Side-chain choices in a minibinder against a Haemophilus Abi-like protein

The target is an Abi-like protein from Haemophilus, or possibly one domain of it.

Target sequence: MLSATQFLILEKALSKERLSTYKNYVKNKTSESINDNIVALYEWNSEIAGYFLELCNIYEVSLRNAIYRSIDAYDHYGIRQKQILRQSPKLREKVEELGRNATDGKIISSLHFHFWEGFLKKFFFWNPRKPHNMPLLYAYRIISFENSNKDKDILFIIKVTKNLRVNIRNRICHHDPIFNKDLKKILKQVMWVFSKIDYDLYLVINNLYSNKIINLLNKKPI

The site spans helices and loops. Its nonpolar residues include Phe124, Phe125, Trp126, Leu155, Phe156 and Ile158. Its charged residues are mostly basic, among them Lys121, Arg129, Lys130, Lys152 and Lys162, with Asp151 as an acidic exception.

The binder is an 88-residue helical protein that meets this site mainly through its second and third helices.

Starting sequence: MSLLAKILNSEDFSLEDSAYTLAYMIRRENLDASEVKEIIGAMLSLQSDDDDSVKKVMSSLSDDDFKKIVKAGNAGSSALLDFLKSIN

Every structure and binding effect described here is computed rather than measured. Each candidate mutates the binder that is the running best, initially the starting design.

1. Relative to the running best, Ala42Arg is predicted to bind far worse. Ala42, in binder helix 3, rests against target Leu155 and Phe156, and with arginine there the complex can no longer be modelled reliably. A long, charged side chain probably cannot fit where a methyl group meets a nonpolar surface. The mutation is dropped.

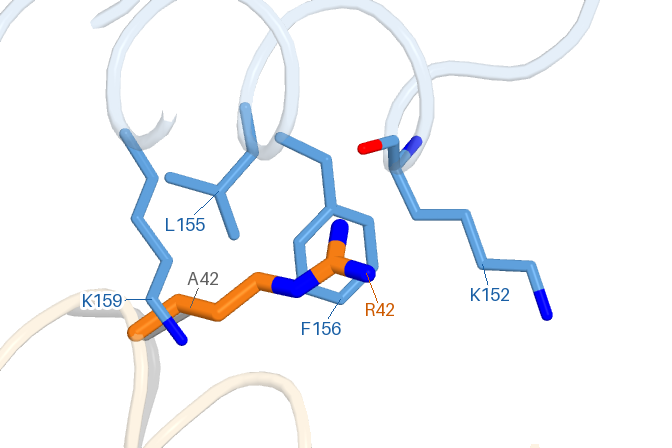
Ala42Arg is overlaid on the earlier pose near target Leu155 and Phe156, with the old side chain gray, the new one orange and target residues blue. Dashes in these pictures mark polar contacts in a single prediction; the discussion ignores those that don't recur across predictions.

2. For Glu29Lys/Ile39Trp, the computed call is far worse. Binder Glu29, in helix 2, touches target Lys150 and hydrogen-bonds to the Asp151 backbone, while binder Ile39, in helix 3, lies against target Lys152 and Leu155. The mutant has no dependable placement. Tryptophan may be too bulky, or lysine unwelcome among the target's lysines, but the two effects cannot be separated. Neither mutation is kept.

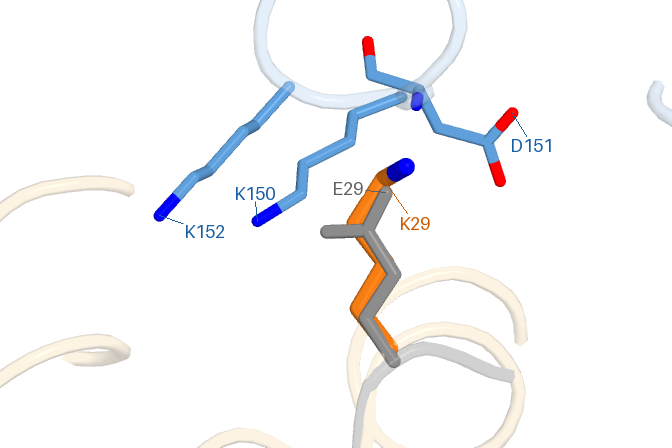
Glu29Lys is overlaid on the earlier pose beside target Lys150, Asp151 and Lys152.

3. From what the model says, Met25Leu/Leu46Gln likely diminishes binding greatly. Binder Met25, in helix 2, contacts target Phe124, Asp151 and Lys152. Binder Leu46, in helix 3, nestles among target Phe125, Leu155, Ile158, Lys159 and Lys162. How the mutant sits is uncertain. Burying a polar amide at position 46 is a plausible cost, although this pair alone cannot establish it. The starting design stays.

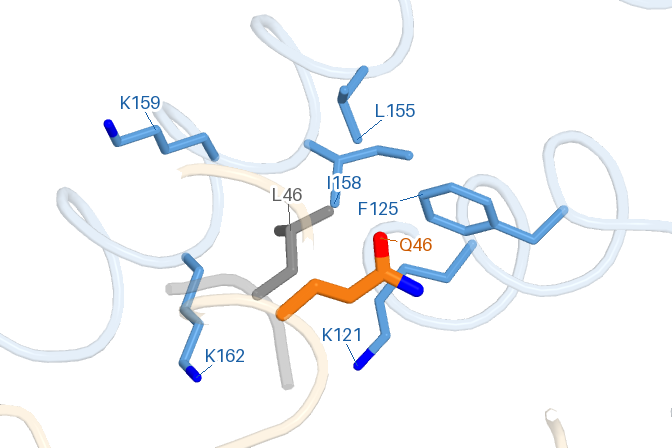
Leu46Gln is shown with target Phe125, Leu155 and Ile158.

4. Following Tyr24Asn, the target is expected to be bound about as well as by the running best. Tyr24, in binder helix 2, leans on target Leu136 and Asp151, whereas asparagine makes no lasting contact. The tyrosine's contacts therefore seem to give little net benefit. The mutation is not carried forward.

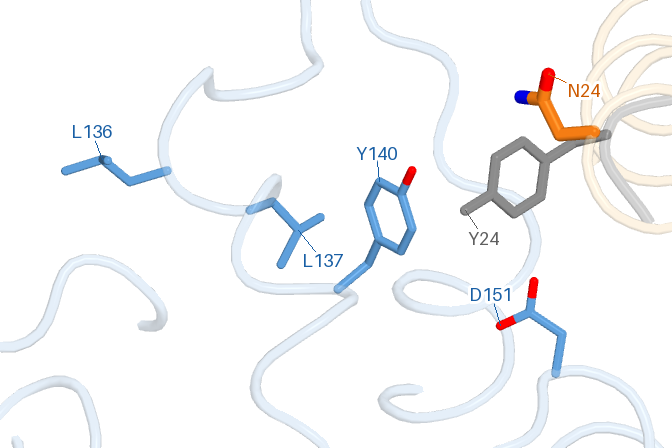
Tyr24Asn is shown with target Leu136, Leu137, Tyr140 and Asp151.

5. Incorporating Phe13Ile/Ser78Asp is predicted to boost affinity. At binder loop position 13, isoleucine keeps contact with target Lys121 and Phe125 but gives up Lys122. In helix 6, where serine had no stable partner, Asp78 forms a salt bridge with target Arg129. Binder Asp12 also pairs with target Lys121, and binder Ser14 hydrogen-bonds to target Lys130. Better charge matching may explain the gain, but neither mutation is tested alone. This candidate becomes the running best.

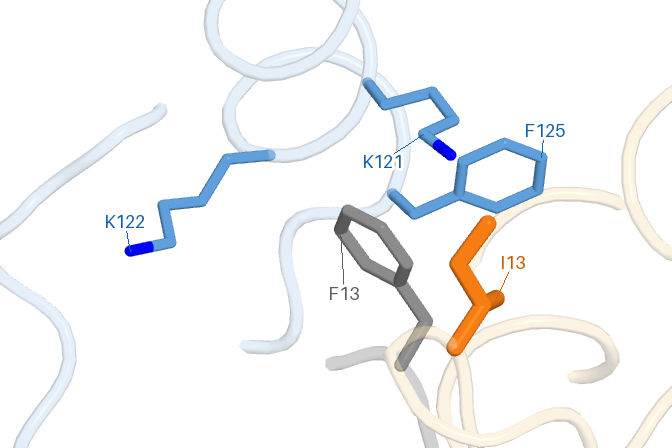
Phe13Ile is shown with target Lys121, Lys122 and Phe125.

6. Relative to the running best, Asp17Glu/Leu46Arg is predicted to bind far worse. Binder Asp17, in helix 2, hydrogen-bonds to target Asn127 and forms a salt bridge with Lys130, while binder Leu46 touches target Lys121, Phe125, Ile158 and Lys162. No trustworthy arrangement emerges for the mutant. Arginine probably suits this lysine-flanked hydrophobic patch poorly, and the longer glutamate may also upset the polar contacts. Both mutations are dropped.

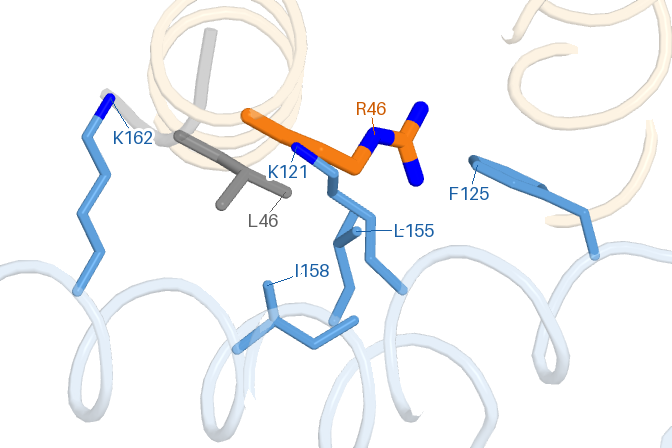
Leu46Arg is shown with target Lys121, Phe125, Ile158 and Lys162.

7. For Tyr24Ala/Leu46Glu, the computed call is far worse. Binder Tyr24 only grazes the target in the running best, and alanine holds no contact. Glu46 forms a salt bridge with target Lys121, but loses leucine's contact with Phe125 and approaches the like-charged Glu117. Binder Asp12 loses its own bridge to Lys121, though binder Glu16 gains one to target Arg129. Since removing the ring in candidate 4 made little difference, charge at position 46 is the likelier cause. Neither mutation is kept.

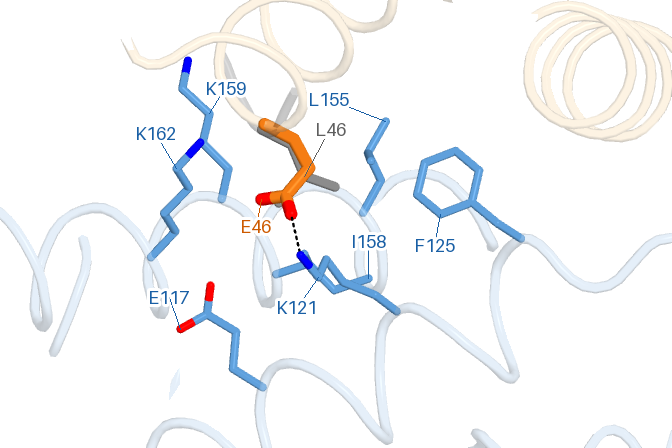
Leu46Glu is shown with target Glu117, Lys121, Phe125 and Ile158.

8. From what the model says, Ser14Gln/Gln47Trp likely diminishes binding. Binder loop position 14 retains its hydrogen bond to target Lys130, and Trp47, in helix 3, presses against target Phe125, which glutamine only brushed. The salt bridge from binder Asp12 to target Lys121 disappears, which may contribute, but the contacts do not clearly explain the decline. The running best stands.

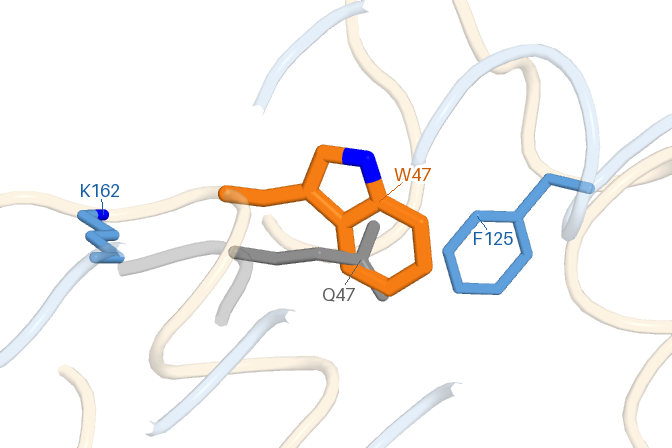
Gln47Trp is shown with target Phe125 and Lys162.

9. Following Tyr24Gln, the target is expected to be bound about as well as by the running best. The binder's tyrosine skims target Arg141 and Asp151, and glutamine finds no steady partner. As with asparagine, there appears to be little to lose. The mutation is not retained.

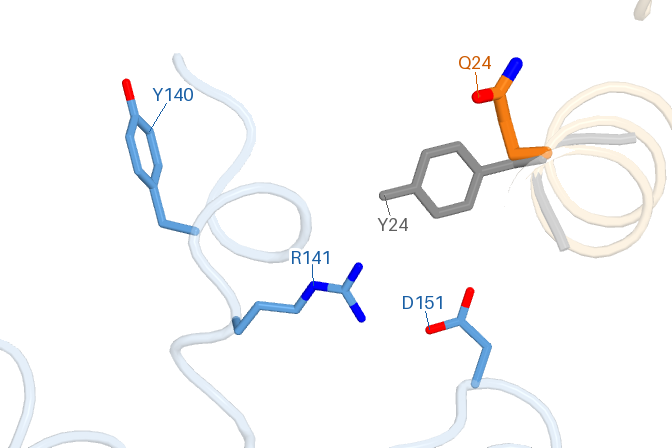
Tyr24Gln is shown with target Tyr140, Arg141 and Asp151.

10. Incorporating Tyr24Phe/Ile39Val is predicted to boost affinity. Binder Phe24 settles against target Leu136, while the smaller Val39 keeps target Leu155 and releases Lys152. Binder Glu16 also gains a salt bridge to target Arg129. A ring without a hydroxyl may suit the nonpolar surface better, or valine may ease the fit of helix 3, so the credit belongs to the pair. This candidate becomes the running best.

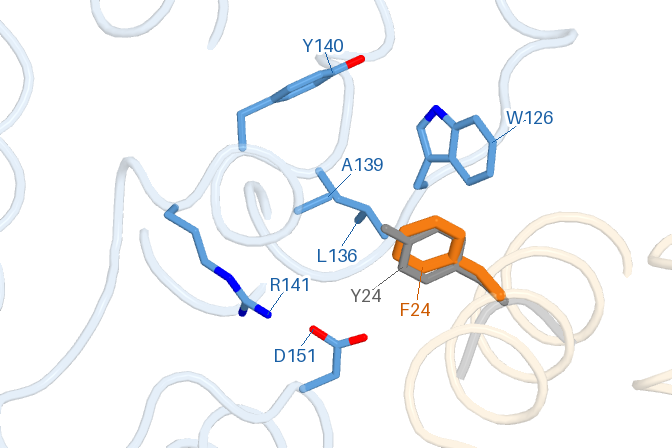
Tyr24Phe is shown with target Trp126, Leu136, Arg141 and Asp151.

11. Relative to the running best, Leu46Ile is predicted to bind better. Isoleucine preserves the contacts with target Ile158 and Lys159 and the backbone hydrogen bond to Lys162, while its packing shifts from Phe125 and Lys162 to Lys121 and Leu155. Both side chains are nonpolar and equal in size, so branching nearer the backbone probably gives a closer fit. This candidate becomes the running best.

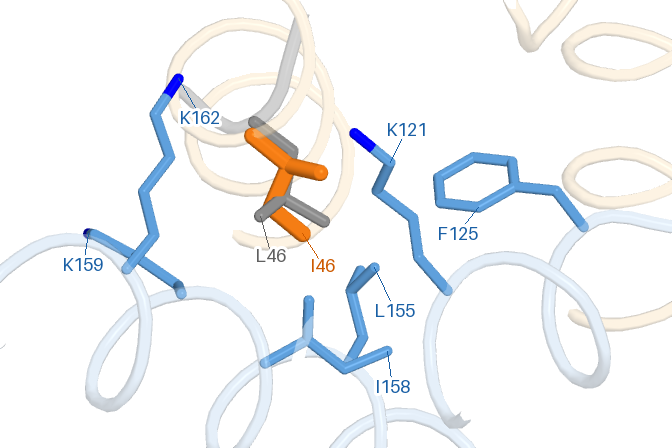
Leu46Ile is shown with target Lys121, Phe125, Leu155 and Ile158.

12. For Tyr20Ser/Arg28Met, the computed call is worse. In binder helix 2, Tyr20 lies along target Asn127, Pro128 and Arg129 and hydrogen-bonds to Arg129, whereas serine reaches only Asn127. Binder Arg28 forms a salt bridge with target Asp151 despite the nearby Arg141, whereas methionine engages nothing consistently. Either loss could outweigh the relief from like charges. Both mutations are dropped.

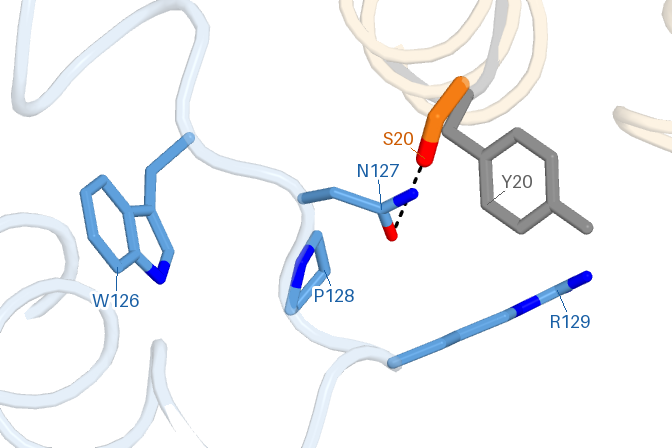
Tyr20Ser is shown with target Trp126, Asn127, Pro128 and Arg129.

13. From what the model says, Glu29Ser likely has little effect on binding. The binder's glutamate touches target Lys150 and Asp151, placing two negative charges close together, while serine scarcely reaches Asp151. Lost packing and reduced repulsion may cancel. The running best keeps Glu29.

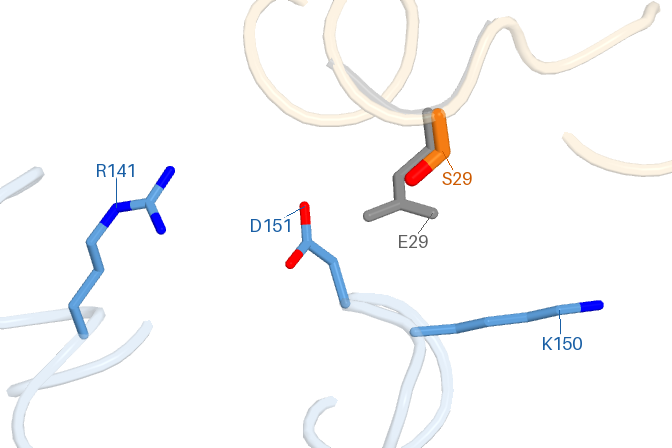
Glu29Ser is shown with target Arg141, Lys150 and Asp151.

14. Following Ser14Asn/Ser18Asn, the target is expected to be bound about as well as by the running best. Before and after, binder loop position 14 makes only glancing contact with target Lys130, as does position 18, in helix 2, with target Phe125. Such peripheral positions seem to accept modest polar swaps. Both serines stay.

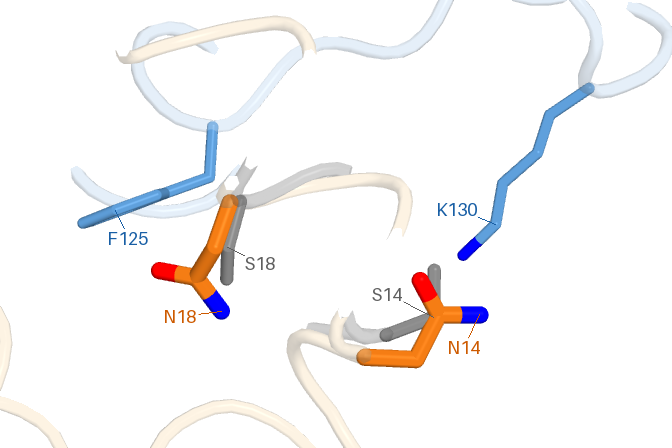
Ser14Asn/Ser18Asn is shown with target Phe125 and Lys130.

15. Incorporating Met25Leu is predicted to leave affinity about the same. Leucine keeps target Phe124 and Asp151 but loses Lys152, which binder Glu29 and Val39 now contact. This tolerance points to Leu46Gln as the main liability in candidate 3, although the surrounding sequence differs. Met25 stays.

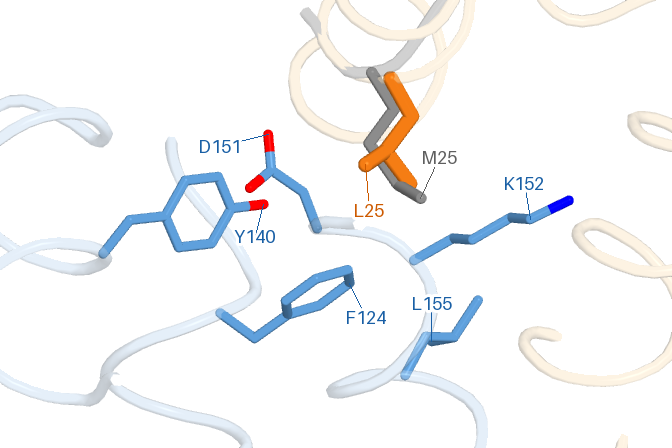
Met25Leu is shown with target Phe124, Asp151 and Lys152.

The best design overall is candidate 11, which carries Phe13Ile/Tyr24Phe/Ile39Val/Leu46Ile/Ser78Asp. It is predicted to bind far better than the starting design, and its interface is modelled with confidence.

Final sequence: MSLLAKILNSEDISLEDSAYTLAFMIRRENLDASEVKEVIGAMLSIQSDDDDSVKKVMSSLSDDDFKKIVKAGNAGSDALLDFLKSIN

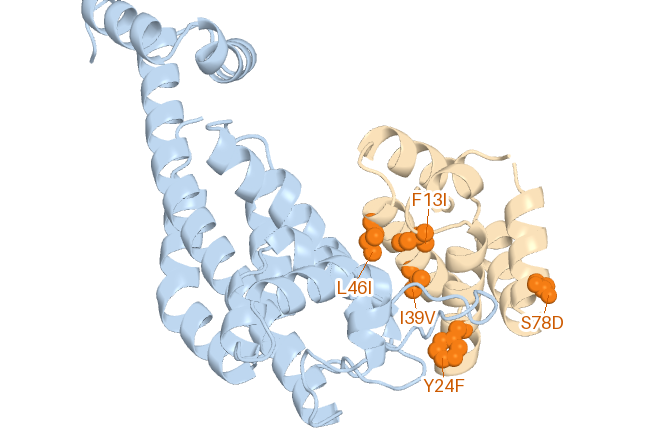
The final complex shows the target in pale blue and the binder in pale orange, with side chains that differ from the start as orange spheres.

The predictions favor a core of compact, nonpolar side chains on binder helix 3. Val39, Ala42, Met43 and Ile46 gather around target Leu155, and isoleucine outperforms leucine at position 46. Alongside them, binder Ile13, Thr21 and Met25 cover target Phe124 and Phe125, and binder Phe24 meets target Trp126 and Tyr138 in the final model.

Around this core, the favored designs keep binder Tyr20 along the target loop from Asn127 to Arg129, and they match charges. Binder Asp17, Glu38, Asp49 and Asp78 pair with target Lys130, Lys152, Lys162 and Arg129 respectively, while binder Arg28 pairs with target Asp151. None of these pairings is tested alone. Binder positions 14, 18, 24, 25 and 29 tolerate some substitution.

The predictions argue against arginine at binder position 42 and, on the evidence of paired mutations, against polar or charged side chains at 46, even one that forms a salt bridge. They also disfavor the candidates with tryptophan at 39 or 47, and the removal of Tyr20 and Arg28 together.